# Designing a Minibinder for a Carrier Domain

How does a protein grip a surface where greasy side chains lie among carboxylates? It must cover the hydrophobic groups without stranding the charges or crowding them with like charge. This is the problem posed by our target, a carrier domain-containing protein from an Acidobacteriota bacterium.

Target sequence: MSSIEMVEDIKRLIIELKPEVAGKVNDEARLQSEIGLTSVEIIDLVIAAEDEFEIEIPDDDTGELMDATVLDLALRVKSLISV

Starting binder, 94 residues: MRRERIRYRNRGEPTVYLRIEFFGEEESEAYIEIPNSEVDEFEDNLERWAEARGIDYRLREVPPEEARRYMRSGEFRRIKELNREVYRRRKRRQ

At the outset, the binder's third strand lies against target Thr38, Ser39 and Val40. Its third helix covers target Ile43 and Ile47 and reaches the acids around them. Each design is compared with the baseline, the best binder so far. All structures and outcomes here are computed, and experiments might show otherwise.

## 1. E38M

Problem: With E38M in the binder's first helix, would you predict stronger or weaker binding?

Solution: Stronger. Binder Glu38 sits near target Glu41, a like charge. Neutral methionine only grazes target Val40, Glu41 and Asp44, while binder Pro35 gains contact with Glu41. Relief of repulsion probably explains the gain, and this design becomes the baseline.

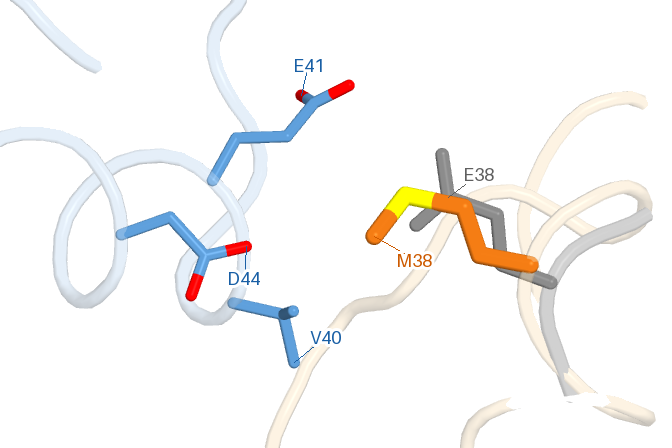
E38M beside target Val40, Glu41 and Asp44, with the old side chain gray, the new one orange and target residues blue. Only one of the repeated predictions is pictured each time, with dashes for its possible hydrogen bonds; a bond that most other predictions lack is treated as absent in the text.

## 2. I32T

Problem: If we introduce I32T in the third strand, should binding improve?

Solution: No, expect a large decline. Binder Ile32 rests on target Val40, whereas threonine hydrogen-bonds to target Ser39. The polar bond apparently cannot repay the lost hydrophobic contact.

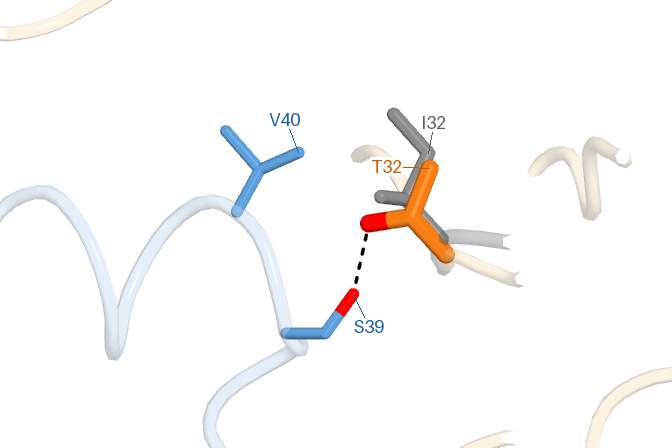
I32T near target Ser39 and Val40.

## 3. E33L, K80N, R84Y, Y87M

Problem: How should E33L, K80N, R84Y and Y87M together rank against the baseline?

Solution: Far below it in predicted binding, with no reliable placement on the target. In the baseline, binder Lys80 and Arg84 pair with target Glu50 and Asp59, Tyr87 hydrogen-bonds to target Asp51, and Glu33 lies along target Thr38. Removing positive charge plausibly hurts, but no edit is isolated.

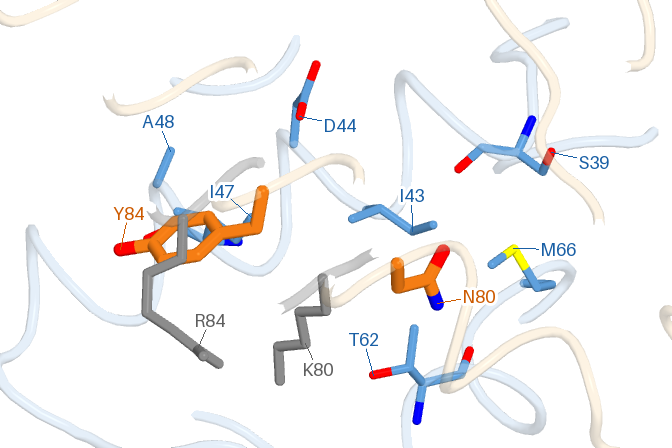
K80N and R84Y overlaid on the baseline pose, near target Ile43, Asp44 and Ile47.

## 4. P35N, R72K, K80Q, R84T

Problem: Do P35N, R72K, K80Q and R84T favor binding or disfavor it?

Solution: The prediction strongly disfavors them and finds no convincing complex. R72K keeps the charge that pairs with target Asp67, but binder positions 80 and 84 again turn neutral. Pro35, which lies on target Thr38 and Glu41, also goes, so the cause stays uncertain.

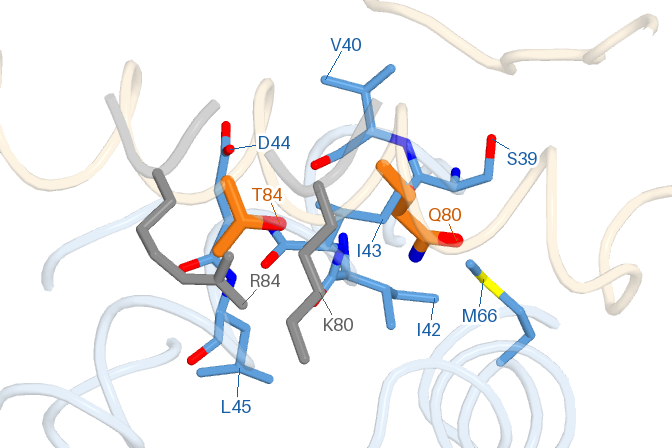
K80Q and R84T superimposed on the baseline pose, with target Val40, Ile43 and Asp44.

## 5. I34V, P35I, R77H, Y87L

Problem: Do I34V, P35I, R77H and Y87L weaken or strengthen the grip?

Solution: They weaken the predicted grip greatly, leaving the docking uncertain. The original binder residues touch target Val40, Thr38, Asp59 and Ile47, respectively. Leucine cannot reproduce Tyr87's hydrogen bond to target Asp51, though any of the edits could contribute.

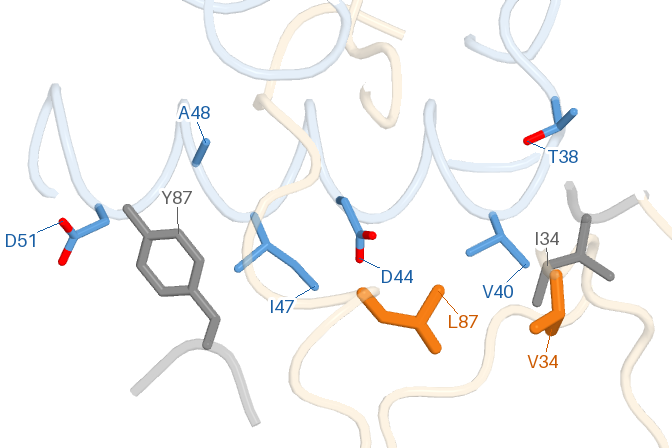
Y87L and I34V overlaid on the baseline pose, near target Val40, Ile47 and Asp51.

## 6. L82F

Problem: Would L82F, in the third helix, bind more weakly or more strongly?

Solution: Much more weakly, the prediction says. Neither side chain touches the target consistently, although neighboring binder Asn83 loses its hydrogen bond to target Asp44. The ring may disturb the helix, but the contacts hardly explain so large a drop.

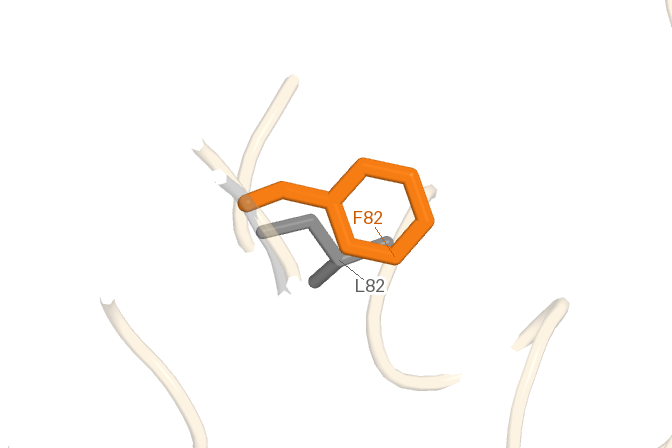
L82F, with no target residue close enough to draw.

## 7. E33V

Problem: Would you predict a stronger or weaker binder from E33V?

Solution: Weaker. The backbone of binder Glu33 hydrogen-bonds to the backbones of target Ser39 and Val40. Valine touches target Thr38 and Ser39 but loses the link to Ser39's backbone, suggesting that the side chain influences how the strand seats.

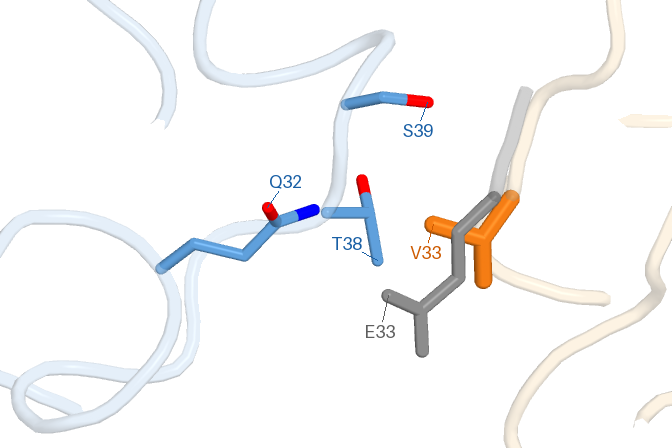
E33V beside target Gln32, Thr38 and Ser39.

## 8. E33Y

Problem: Should we expect an improvement from E33Y?

Solution: No, a steep decline is predicted. Tyrosine reaches further, touching target Gln32 and Leu37 and hydrogen-bonding to Leu37's backbone. However, the backbone bond to target Val40 disappears, as does binder Pro35's contact with target Glu41. The ring may gain its contacts by displacing the strand.

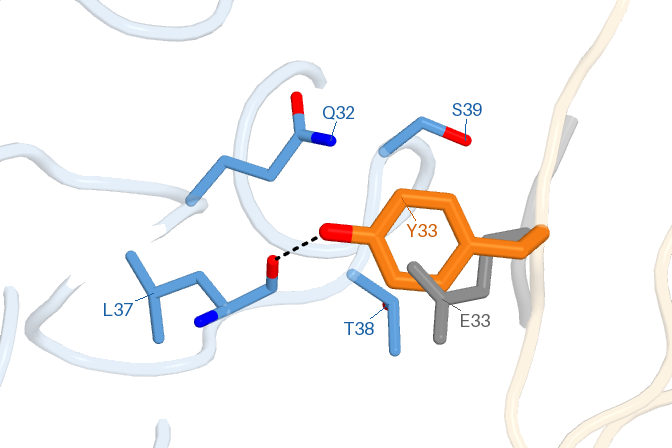
E33Y among target Gln32, Leu37, Thr38 and Ser39.

## 9. E33K

Problem: Where should E33K rank relative to the baseline?

Solution: Far below, with no dependable binding mode predicted. Positive charge might seem suited to an acidic target, but binder Glu33 faces uncharged Thr38, Ser39 and Val40. Lysine presumably finds no partner there, though we have no contacts to confirm it.

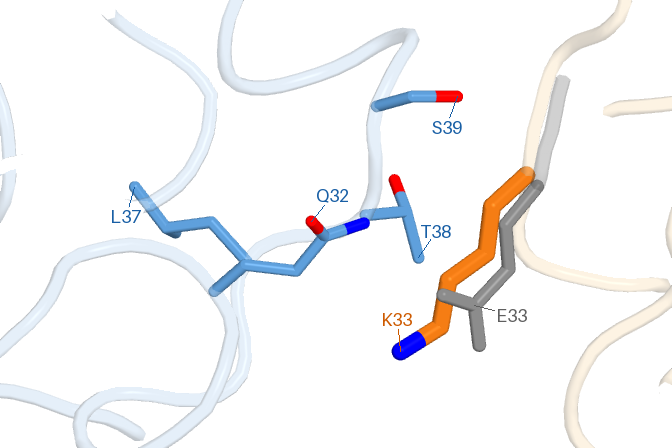
E33K placed on the baseline pose, beside target Gln32, Thr38 and Ser39.

## 10. F76Q, R77H, N83R, K91R

Problem: Do F76Q, R77H, N83R and K91R help binding or hinder it?

Solution: They hinder it severely in the prediction, which settles on no clear arrangement. The edits replace binder Phe76 on target Ile43 and Met66, Arg77 on Asp59, Asn83 at Asp44, and Lys91 at Asp51. Their effects cannot be separated.

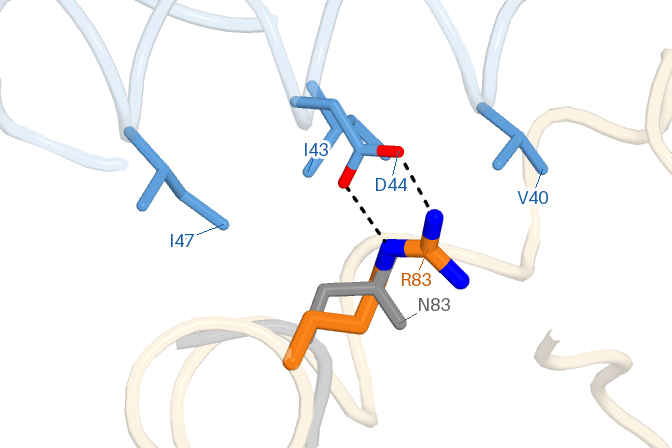
N83R near target Ile43, Asp44 and Ile47.

## 11. R84P

Problem: Does R84P tighten or loosen the binder's hold?

Solution: It loosens the predicted hold sharply, and no trustworthy complex emerges. Binder Arg84 lies across target Ile47 and forms salt bridges with Glu50 and Asp59. Proline lacks that reach and charge, and probably disrupts the helix too.

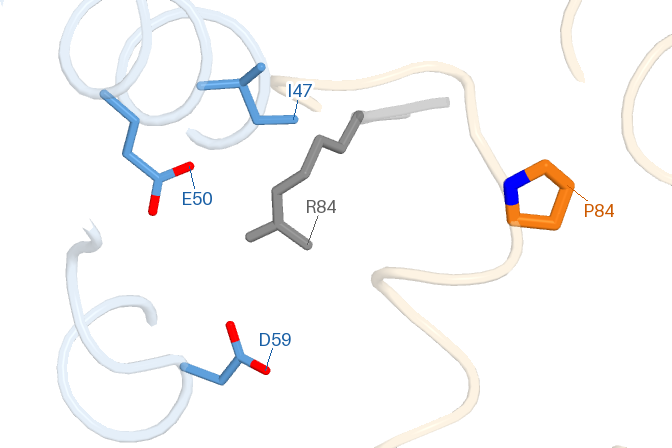
R84P overlaid on the baseline pose, with target Ile47, Glu50 and Asp59.

## 12. P35D, R77K, K80Y, Y87W

Problem: Would P35D, R77K, K80Y and Y87W together bind more weakly or more strongly?

Solution: Far more weakly, we predict, with the placement unresolved. Binder Asp35 would bring like charge toward target Glu41, Tyr80 cannot form lysine's salt bridges, and Trp87 lacks the hydroxyl that meets target Asp51. Each is a possible cause.

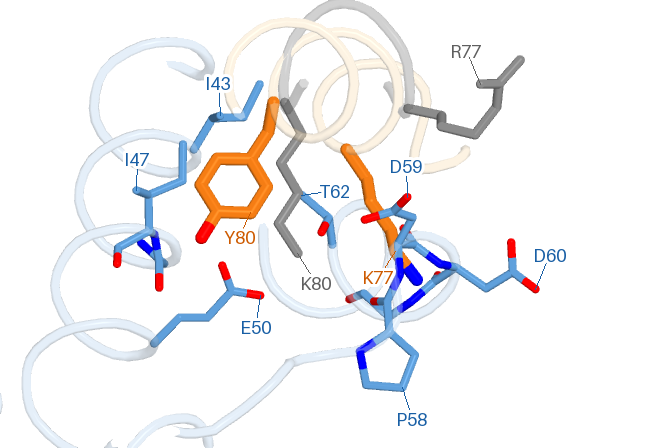
K80Y and R77K superimposed on the baseline pose, near target Ile47, Glu50 and Asp59.

## 13. N83T

Problem: Would you call N83T a stronger or weaker binder?

Solution: Weaker, by prediction. Binder Asn83 hydrogen-bonds to target Asp44, while threonine simply leans on Ile43, Asp44 and Ile47. Binder Glu33 gains a hydrogen bond to target Gln32. Perhaps short, branched threonine, a poor helix former, suits this position badly.

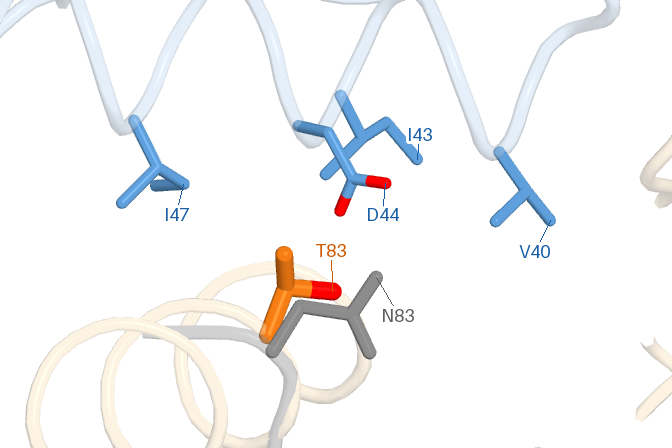
N83T beside target Ile43, Asp44 and Ile47.

## 14. K80A

Problem: If we introduce K80A, should the binder improve?

Solution: No, expect a large decline and no credible docking. Binder Lys80 lays its hydrocarbon stem on target Ile43 and Ile47, while its amine meets Glu50, Asp59 and the backbone of Ile57. Alanine suits helices, so this isolated edit points to the lysine side chain itself.

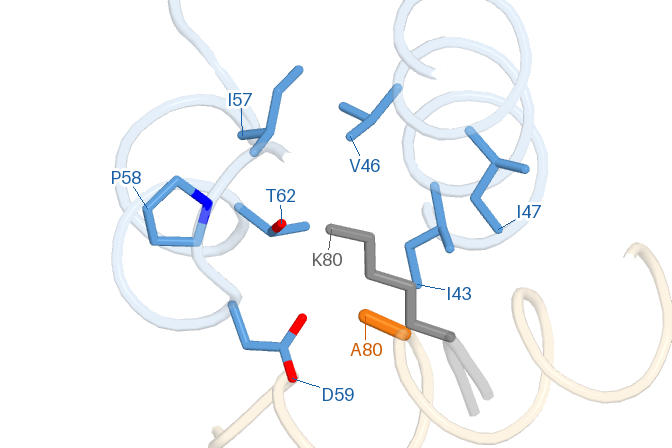
K80A near target Ile43, Ile47, Ile57 and Asp59.

## 15. I32L, E33H, M38K, N45D

Problem: How should I32L, E33H, M38K and N45D together rank?

Solution: Far below the baseline in predicted binding. Yet binder Leu32 still covers target Val40, His33 keeps the backbone bonds, and Lys38 gains a salt bridge to target Glu41. Position 45 stays off the interface. Binder Phe76 slips off target Gly63 and Met66, but the contacts leave the size of the loss unexplained.

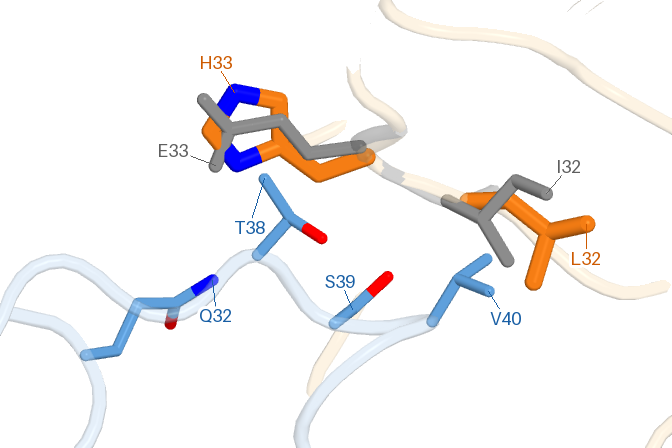
E33H and I32L beside target Thr38, Ser39 and Val40.

## 16. F76H

Problem: Does F76H favor binding or disfavor it?

Solution: Neither, the prediction suggests, so the baseline stays. Binder Phe76 touches target Ile43, Gly63 and Met66, while histidine touches Ile43 and Thr62. Binder Glu33 also gains a hydrogen bond to target Gln32. A flat ring over Ile43 may be enough.

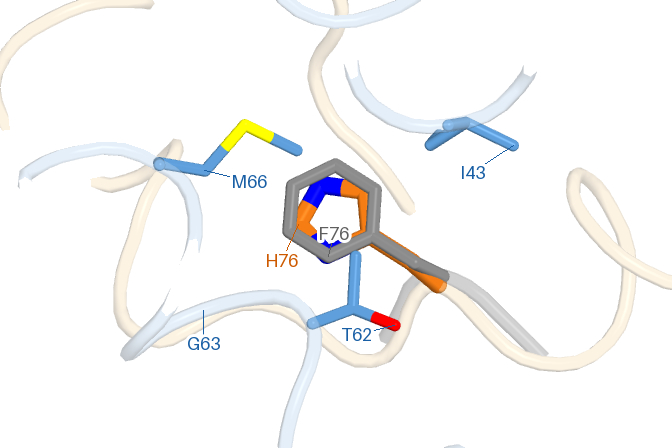
F76H among target Ile43, Thr62, Gly63 and Met66.

## 17. T15R, I32L, S37P, N83L

Problem: Do T15R, I32L, S37P and N83L weaken or strengthen the grip?

Solution: They strengthen the predicted grip, and this design becomes the baseline. In the binder's second strand, Thr15 only brushes target Thr38. Arginine rests against it and hydrogen-bonds to target Gly36's backbone, despite nearby Lys18. Binder Leu32 keeps target Val40 covered, and Pro37 makes no lasting contact. Leu83 trades the bond to target Asp44 for hydrophobic contact with Ile43, so that bond is dispensable here. No single edit can claim the gain.

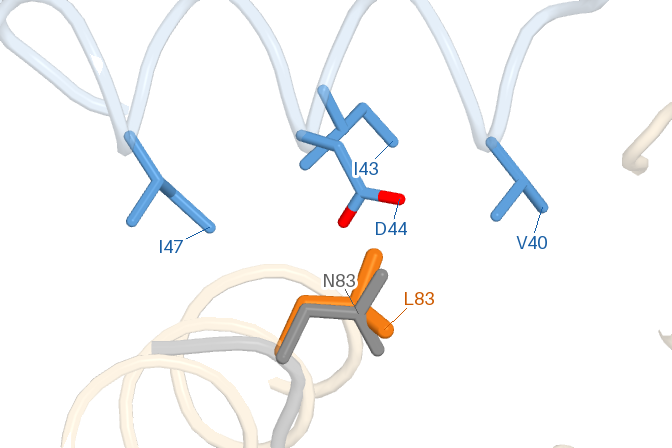
N83L near target Ile43, Asp44 and Ile47.

## 18. K80P

Problem: Would K80P bind more weakly or more strongly than the baseline?

Solution: Much more weakly, most likely, as no well-defined complex is predicted. Proline removes the binder amine that meets target Glu50, Asp59 and Ile57's backbone. It may also bend the helix, though K80A suggests that losing lysine is sufficient.

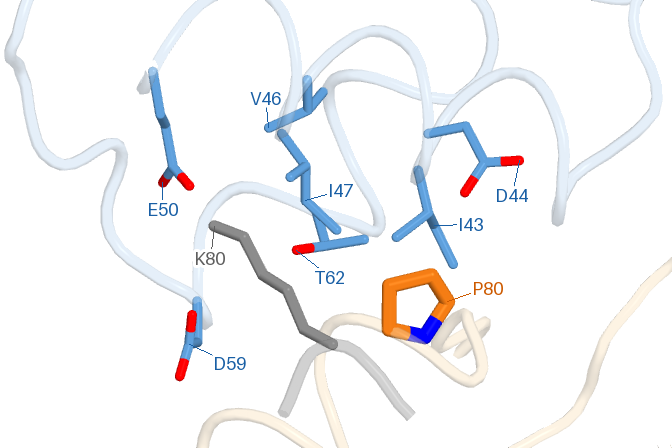
K80P overlaid on the baseline pose, near target Ile47, Glu50 and Asp59.

## 19. R15K

Problem: Would you predict stronger or weaker binding from R15K?

Solution: Neither; it is comparable, and the baseline stays. Binder Lys15 keeps the contact with target Thr38 and loses both the bond to Gly36 and the close approach to Lys18. These changes may cancel, or both may be minor.

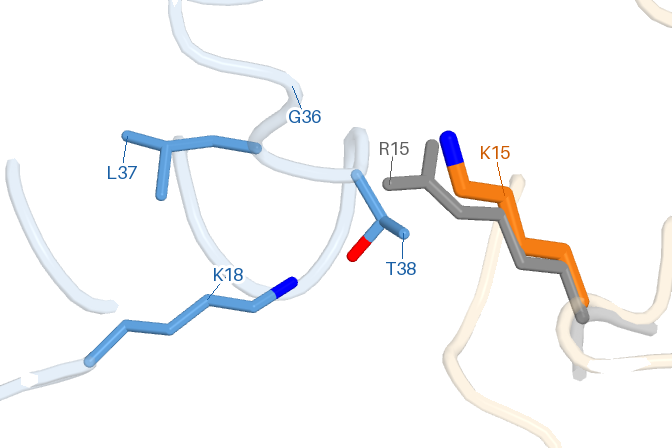
R15K beside target Lys18, Gly36 and Thr38.

## What this target wants

The best binder is design 17, carrying T15R, I32L, S37P, E38M and N83L. Its predicted binding is far better than the starting binder's, and its interface is modelled with confidence.

Final sequence: MRRERIRYRNRGEPRVYLRIEFFGEEESEAYLEIPNPMVDEFEDNLERWAEARGIDYRLREVPPEEARRYMRSGEFRRIKELLREVYRRRKRRQ

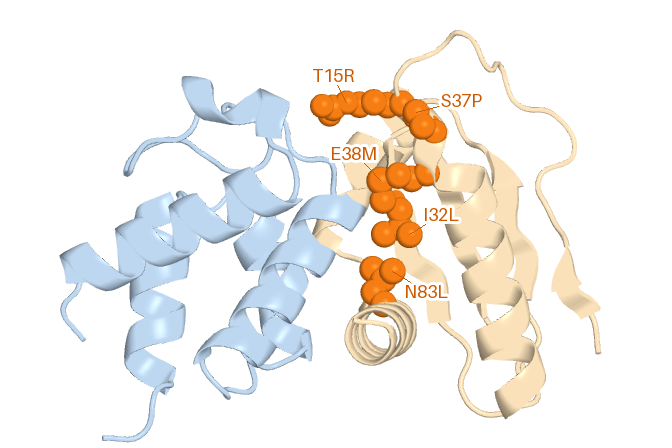
The final complex, with the target pale blue, the binder pale orange and side chains that differ from the start as orange spheres.

Along the binder's third strand, the predictions favor isoleucine or leucine at position 32, over target Val40, and glutamate at 33, with its backbone bonded to target Ser39 and Val40. Ile34 and Pro35 complete this patch. Nearby, neutral methionine is preferred to glutamate at 38, and arginine or lysine serves at 15.

Along the third helix, they favor Lys80 and Arg84, long positive side chains that reach target Glu50 and Asp59. Phenylalanine or histidine at 76 covers target Ile43, as does leucine at 83. Tyr87 and Lys91 meet target Asp51, though neither is tested alone.

The predictions argue against negative charge beside target Glu41, threonine at binder position 32 or 83, replacing Glu33 or Lys80, proline at 80 or 84, and phenylalanine at 82. An added hydrogen bond or salt bridge does not by itself improve predicted binding, so always check which contacts an edit gives up.